Client: The target is a bacterial DUF1858 domain-containing protein: MQKTESEREEPIHPSMTLLEVVSRYRGSEEVFRRFDEKAGVCLCCKALFDSLETIAVTYHLDLEELLQTLKKWISEKTLWEPDRSA

The starting nanobody is: DVQLQASGGGSVQAGGSLRLSCVASQNISNFFIMGWYRQVPGSQRERVALIGEDRTYYAGSVEGRFTISRDNAKNSIYLQMNNLKPEDSAVYYCRAFGDYDYWGQGTQVTVSS

In silico complex, binder last:
Amino acid sequence: MQKTESEREEPIHPSMTLLEVVSRYRGSEEVFRRFDEKAGVCLCCKALFDSLETIAVTYHLDLEELLQTLKKWISEKTLWEPDRSA
Amino acid sequence: DVQLQASGGGSVQAGGSLRLSCVASQNISNFFIMGWYRQVPGSQRERVALIGEDRTYYAGSVEGRFTISRDNAKNSIYLQMNNLKPEDSAVYYCRAFGDYDYWGQGTQVTVSS
């Protein structure tokens, strides 16, 4: 068991692809839909295999805003309401 | 990087009280959620209590007996555990979720009947 140090995990990192995010966090495609209007495209349609950092550069999105929105969504769906998201 | 230091565990008789503390090395206002989990050997960590900006959660087995609180000035959260029962015996872990998902080292709570 863990006994000596704090541990950390990175729930979302900029090198993850859109596909990896939505596969790992089912339902998270709704976050990308919120950014579609600003991007001018359907991100889940056009950018499925692009990393989040590439998406931000390519579609002129704020990477930190995208990452924070995803992390907040994850906290709501996996920490506050883990049983109800099933 | 963030460090979470949990303390306040120990041995107590059933019906007793303990207060757990978790001190973060950075400003805790940056976390979406902080909270306490507990684990007995052979089981997964279970959610005990969570605190966010303006809401809290308690597991049904501890509601009414445990109180989570936050002191931003001390970068700390606390778990006041009253009317302790033998089934509350576990290692208690502090968790902080923000840019990363941080876990502290556990603190042992042992409740004798």
């Amino acid at each position: 068991m863990q006994k000596t140090e704090s541990e950390r995990e990175e729930p979302i990192h900029p090198s993850m692809t859109l596909l990896e995010v939505v596969s790992r966090y089912r339902g998270s495609e709704e976050v990308f839909r919120r950014f579609d209007e600003k991007a001018g495209v359907c991100l889940c349609c056009k950018a499925l295999f692009d990393s989040l950092e590439t998406i931000a550069v390519t579609y002129h999105l704020d990477l930190e805003e995208l990452l924070q929105t995803l992390k907040k969504w994850i906290s709501e769906k996996t920490l506050w309401e883990p049983d109800r998201s099933a | 990087d963030v460090q979470l230091q949990a303390s306040g565990g120990g041995s107590v008789q059933a019906g007793g009280s303990l207060r757990l503390s978790c001190v973060a090395s950075q400003n805790i206002s940056n976390f979406f959620i902080m909270g306490w989990y507990r684990q007995v050997p052979g089981s997964q960590r279970e959610r005990v209590a969570l605190i966010g900006e303006d809401r809290t959660y308690y597991a049904g087995s501890v509601e009414g007996r445990f109180t989570i609180s936050r002191d931003n000035a001390k970068n700390s959260i606390y778990l006041q555990m009253n009317n302790l029962k033998p089934e509350d015996s576990a290692v208690y872990y502090c968790r902080a979720f923000g840019d990363y998902d941080y876990w502290g080292q556990g603190t042992q709570v042992t409740v004798s009947s």

Consultant: All structures and binding effects here are predictions, and experiments might show something different.

Client: Numbering sequentially along each chain, does R55L+R95I improve binding?

Consultant: No, predicted binding worsens. The binder's R55, in CDR2, forms a salt bridge with target E76 and lies against target W80, while R95, in CDR3, touches target L79. Leucine cannot keep that charge pairing, a plausible cost. The variant has no reliable pose, so its new contacts are unknown.

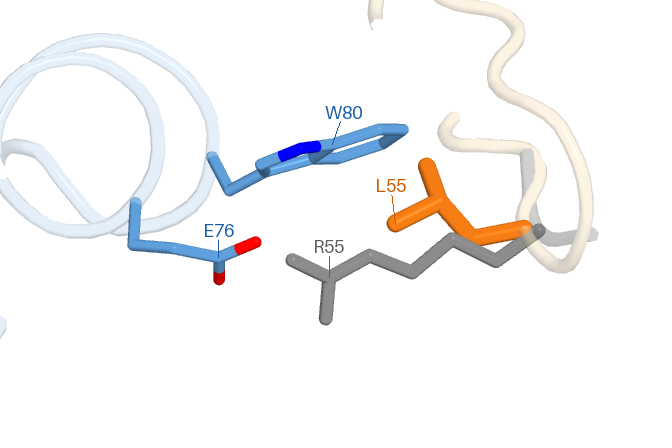
R55L overlaid on the earlier pose near target E76 and W80, with the old side chain gray, the new one orange and target residues blue. Only one of the repeated predictions is pictured each time, with dashes for its possible hydrogen bonds; the text goes by what most predictions agree on, which may be fewer bonds.

Client: Is the binder improved by I51L+G52E+Y102K?

Consultant: It appears not; modelled binding is far worse. CDR2's I51 and G52 only graze target W80, and CDR3's Y102 rests on target R8. Glutamate may crowd a spot that held no side chain, and lysine may repel R8, but the model settles on no clear arrangement.

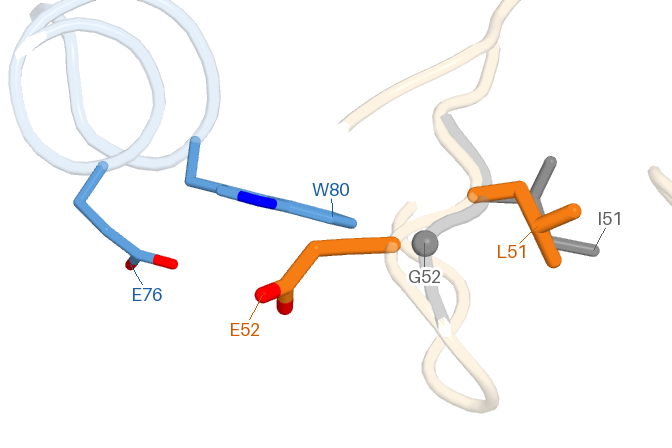
G52E+I51L overlaid on the earlier pose, beside target E76 and W80.

Client: Before I order L50M+Y57L+F97L, does it hurt binding?

Consultant: Yes, predicted binding suffers badly. L50 and Y57 in CDR2 both contact target W80, and F97 in CDR3 spans target P11, I74, S75 and L79. The replacements are hydrophobic, but two broad rings disappear, which suggests that shape matters as well as greasiness.

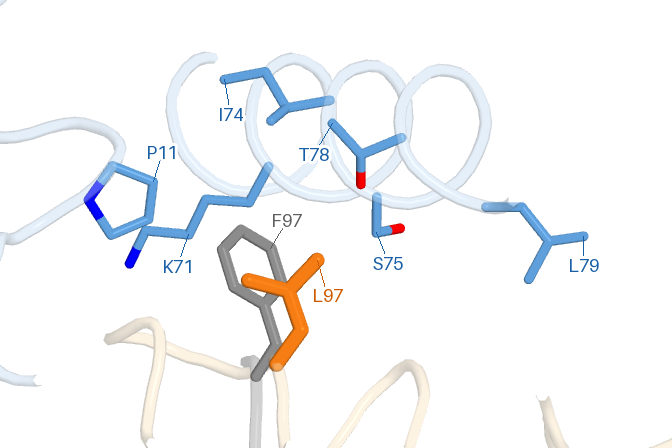
F97L among target P11, I74, S75 and L79.

Client: Would I33Y+F97M+D99G bind any differently from the incumbent?

Consultant: Yes, much more weakly in the prediction. CDR1's I33 sits against target S75, L79 and W80, where tyrosine may be too large. Methionine removes the ring at 97, and glycine removes CDR3's D99 carboxylate, which pairs with target K71. Any of these could be responsible.

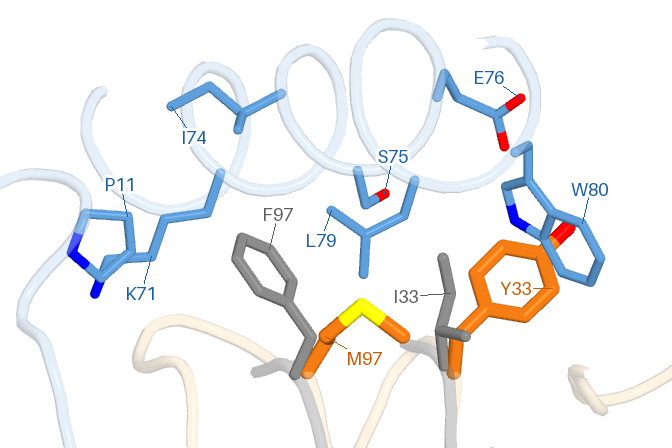
F97M+I33Y overlaid on the earlier pose, with target P11, I74, S75, L79 and W80.

Client: Does I33S+D99N+Y100T improve binding?

Consultant: No, computed binding is far worse. Serine offers little nonpolar surface to target L79 and W80. Asparagine might preserve D99's hydrogen bond to target Q68, but cannot form its salt bridge. Threonine removes the CDR3 ring lying against target R8 and E10.

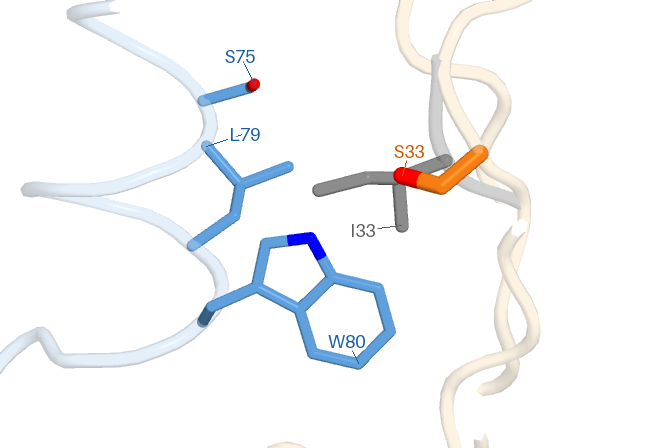
I33S overlaid on the earlier pose, near target S75, L79 and W80.

Client: Is the binder improved by I33L+D99R+Y100K?

Consultant: It appears not; predicted binding falls sharply. Arginine puts a positive charge where D99 pairs with target K71, and lysine adds another near target R8, so repulsion is plausible. Leucine moves the branch point at 33, but its own effect cannot be separated.

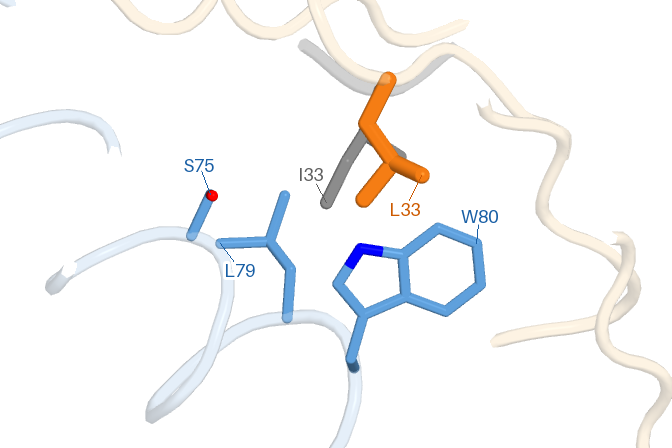
I33L overlaid on the earlier pose, near target S75, L79 and W80.

Client: Before F32R+D99S goes on the order sheet, does it hurt binding?

Consultant: Yes, the prediction is much poorer. CDR1's F32 lies against target K71 and K72, whose long side chains offer nonpolar surface but end in positive charges. Arginine brings a like charge just as serine removes the neighboring acid, probably an unfavorable combination.

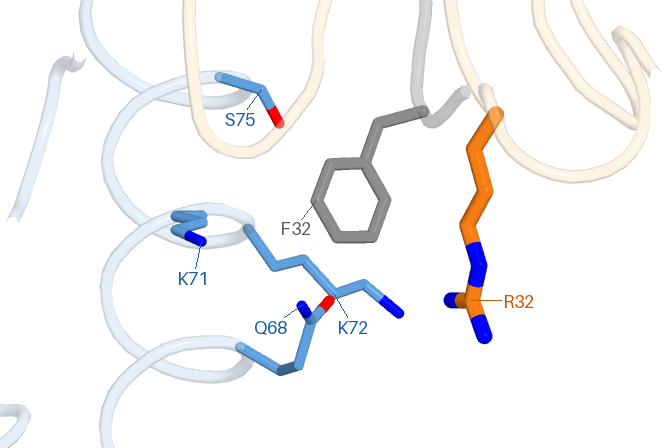
F32R overlaid on the earlier pose, near target Q68, K71, K72 and S75.

Client: Would F97Y+D101I bind differently from the incumbent?

Consultant: Yes, more weakly, according to the model. Tyrosine adds a hydroxyl that may be awkward to bury near target P11, I74 and L79. CDR3's D101 makes a backbone-to-backbone hydrogen bond with target E9, although their negative charges sit close. Isoleucine removes that repulsion, yet the pair loses, and no dependable pose shows why.

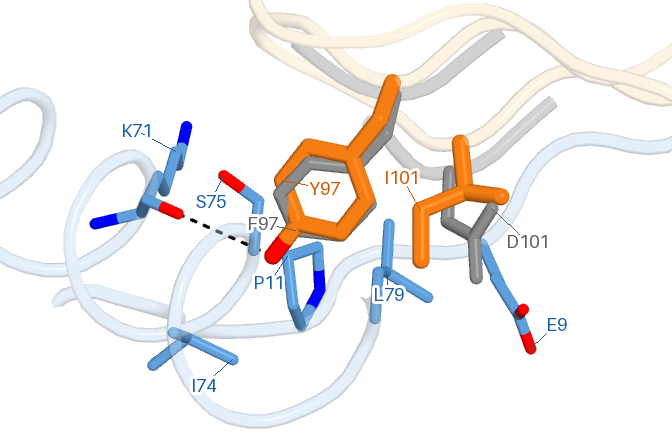
F97Y+D101I with target E9, P11, I74, S75 and L79.

Client: Does I33K+R95K+D101V improve binding?

Consultant: No, it is predicted to be far worse. Lysine at 33 brings a charge to the hydrophobic target residues L79 and W80, which could be costly. Position 95 keeps its charge but loses arginine's flat tip, and valine puts a branched side chain where D101 meets target E9.

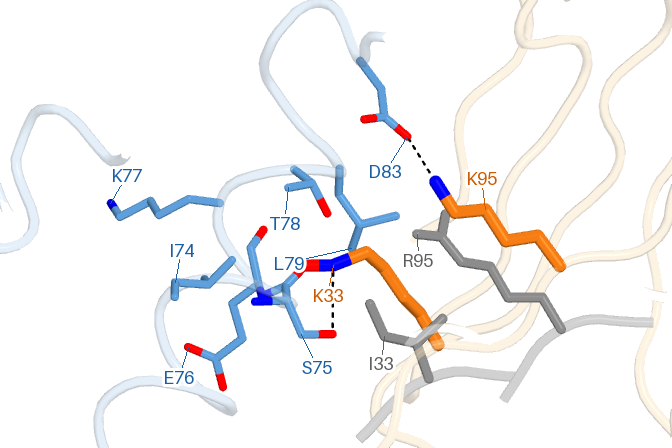
I33K+R95K near target S75, E76, T78 and L79.

Client: Is the binder improved by I33Y+D99N+D101I?

Consultant: It appears not; computed binding drops steeply. Each substitution has already appeared in a losing design. Together they add bulk against target L79 and W80, give up the salt bridge to target K71 and replace the acid beside target E9. No single culprit emerges.

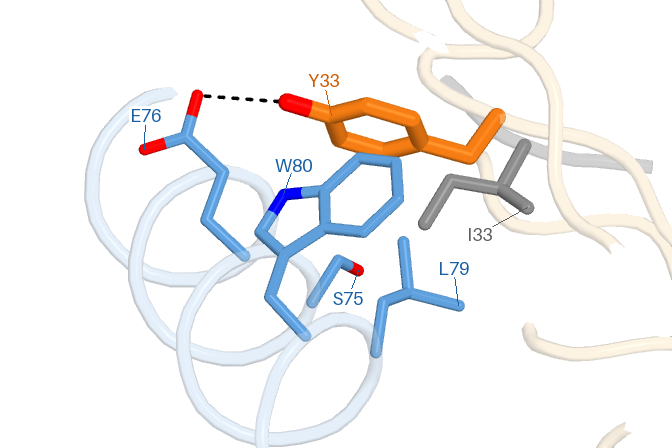
I33Y beside target S75, E76, L79 and W80.

Client: Before I order F32L+I33V, does it hurt binding?

Consultant: No, it greatly helps predicted binding, and this design becomes the incumbent. L32 touches target K71 but no longer K72, while V33 keeps target L79 and W80 and gives up S75. Elsewhere, the binder's L50 gains contact with target L79, and D99 loses its hydrogen bond to target Q68. Smaller hydrophobic side chains in CDR1 may let the target helix settle more comfortably, though neither substitution can take the credit alone.

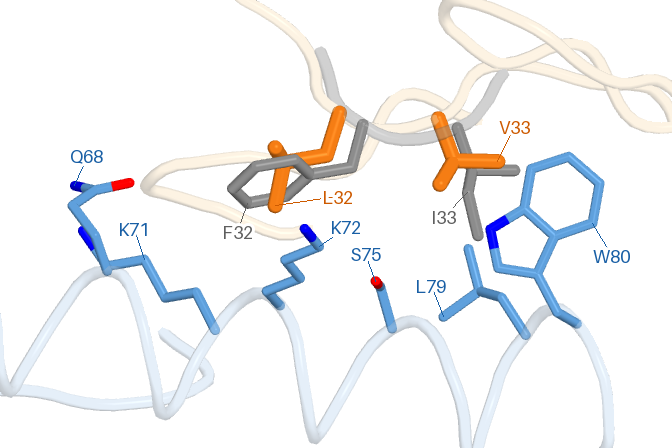
I33V+F32L with target K71, K72, S75, L79 and W80.

Client: Would L50F+Y57W+Y102H bind differently from that incumbent?

Consultant: Yes, far more weakly in the model. L50 now contacts both target L79 and W80, and Y57 also meets W80, so enlarging both may overcrowd the site. Histidine puts a smaller, more polar ring by target R8. With the pose uncertain, these remain inferences.

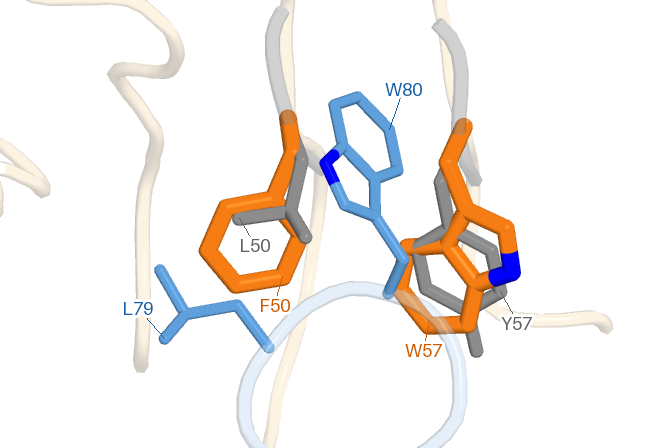
L50F+Y57W overlaid on the earlier pose, near target L79 and W80.

Client: Does T56I+F97W+Y102L improve binding?

Consultant: Yes, predicted binding improves, and these join F32L+I33V in the incumbent. W97 keeps phenylalanine's contacts with target P11, I74, S75 and L79 and also reaches K71. L102 still rests on target R8, and CDR2's I56, like the threonine before it, only brushes target W80. The binder's D101 gains contact with target P11, while Y100 loses one with target E9. Framework residues R45 and W103 lose their salt bridge and backbone hydrogen bond, respectively, to target E7. The broader ring at 97 is a plausible source of the gain, but is not isolated.

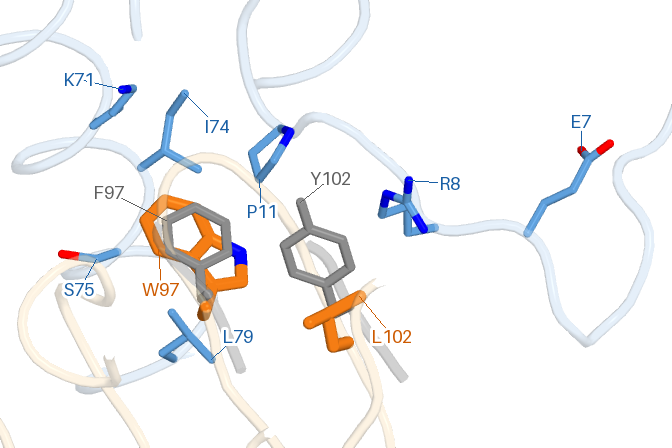
F97W+Y102L with target R8, P11, K71, I74, S75 and L79.

Client: Is that binder improved by W97M+D99Y+D101N?

Consultant: It appears not; modelled binding is much worse. Flexible methionine probably cannot cover what W97 does, from target P11 across to L79. Tyrosine forfeits the salt bridge to target K71. Asparagine removes the like charge beside target E9, but any benefit fails to rescue the design.

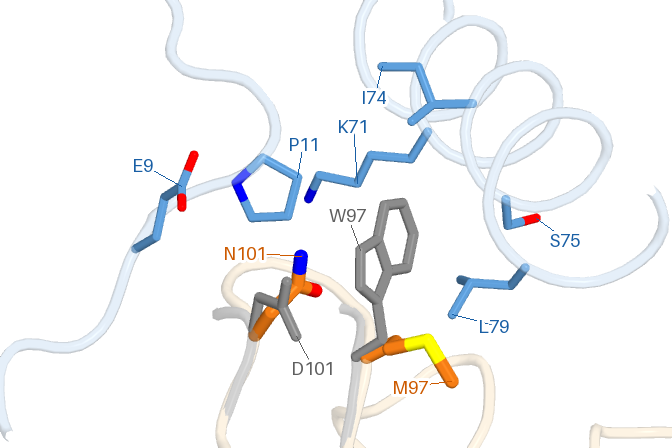
W97M+D101N overlaid on the earlier pose, with target E9, P11, K71, I74 and L79.

Client: Before I order L50E+D99E, does it hurt binding?

Consultant: Yes, predicted binding suffers heavily. Glutamate at 50 puts a charge where leucine meets target L79 and W80, and burying it would be expensive. At 99 it keeps the charge but adds length. Whether target K71 tolerates that longer partner remains open, since the two changes come together.

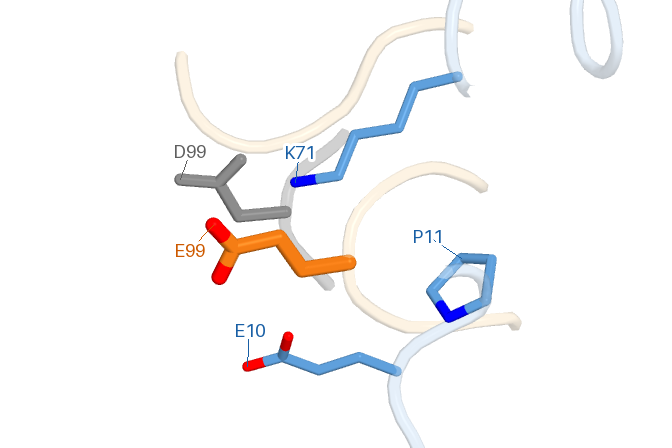
D99E near target E10, P11 and K71.

Client: Would G52Y+D101F bind differently from the incumbent?

Consultant: Yes, it is expected to bind much more weakly. One ring replaces the glycine skimming target W80, and another replaces the aspartate against target E9 and P11. Either might crowd the interface or distort its loop; the model gives no firm placement.

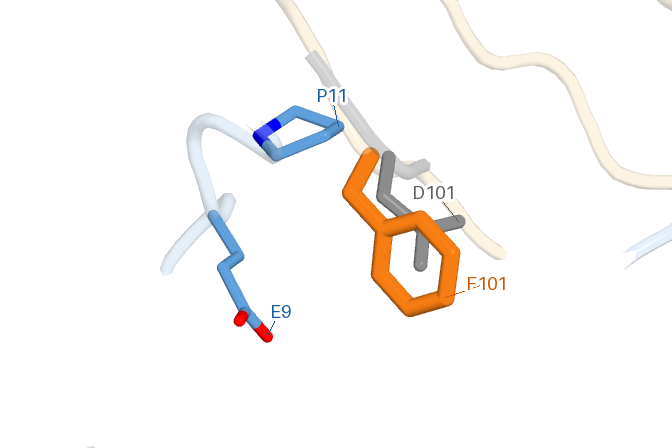
D101F overlaid on the earlier pose, beside target E9 and P11.

Client: Does I51L+R95K+D99K improve binding?

Consultant: No, the prediction is far worse. D99K turns the salt bridge with target K71 into a likely repulsion, echoing the arginine tried there. The milder changes, at I51 on the edge of target W80 and R95 against target L79, may also contribute.

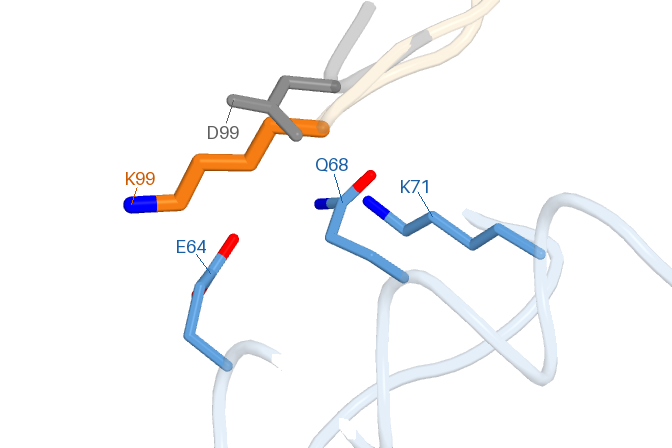
D99K near target E64, Q68 and K71.

Client: Is the binder improved by G52S+R55N+D101T?

Consultant: It appears not; computed binding declines sharply. The incumbent's R55 pairs with both target E76 and E81 and lies on W80, a role that short, neutral asparagine is unlikely to fill. Serine may restrict the backbone at 52, and threonine adds branching beside target E9 and P11.

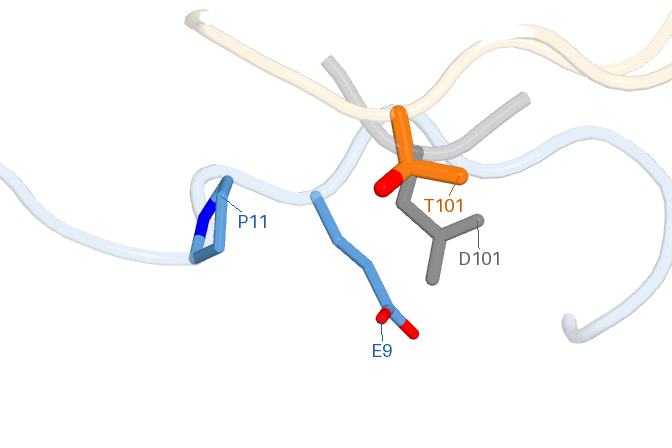
D101T beside target E9 and P11.

Client: Which design is best overall?

Consultant: The one carrying F32L+I33V+T56I+F97W+Y102L. Its predicted binding is far better than the start's, though the modelled interface is only moderately certain.

Its sequence is: DVQLQASGGGSVQAGGSLRLSCVASQNISNFLVMGWYRQVPGSQRERVALIGEDRIYYAGSVEGRFTISRDNAKNSIYLQMNNLKPEDSAVYYCRAWGDYDLWGQGTQVTVSS

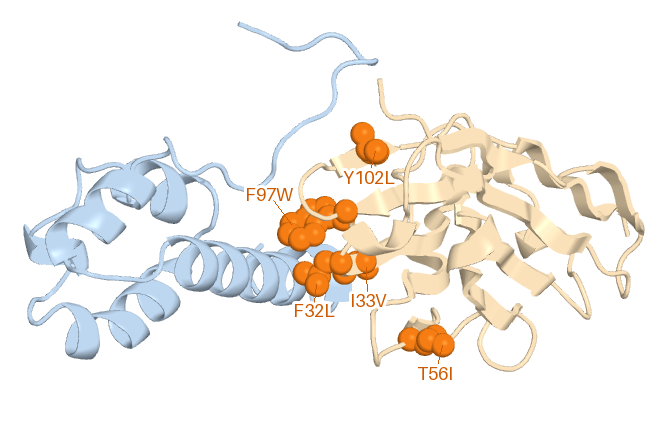
The final complex, with the target pale blue, the binder pale orange and side chains that differ from the start as orange spheres.

Client: What does this target want from a binder?

Consultant: The predictions favor closely fitted, largely hydrophobic packing around target L79 and W80, supplied by the binder's V33, L50, Y57 and the arginine at 95. Framework R47 hydrogen-bonds to the backbone of those same target residues. Position 97 seems to suit a broad aromatic ring without a hydroxyl, with tryptophan reaching from target P11 to the helix. Modest hydrophobic side chains serve at 32, beside target K71 and K72, and at 102, against target R8, which the binder's Y100 also contacts.

Around that core, the models favor complementary charges: the binder's R55 with target E76 and E81, D99 with target K71, and D1 with target R8. They also favor keeping G52 and D101. Every design replacing D101 fares worse despite its like charge beside target E9, which the contacts do not explain.

The predictions argue against extra bulk or charge at binder positions 33 and 50, losing the ring at 97, and positive residues facing target K71 or R8. Because every design combines substitutions, these preferences are inferred from the combinations.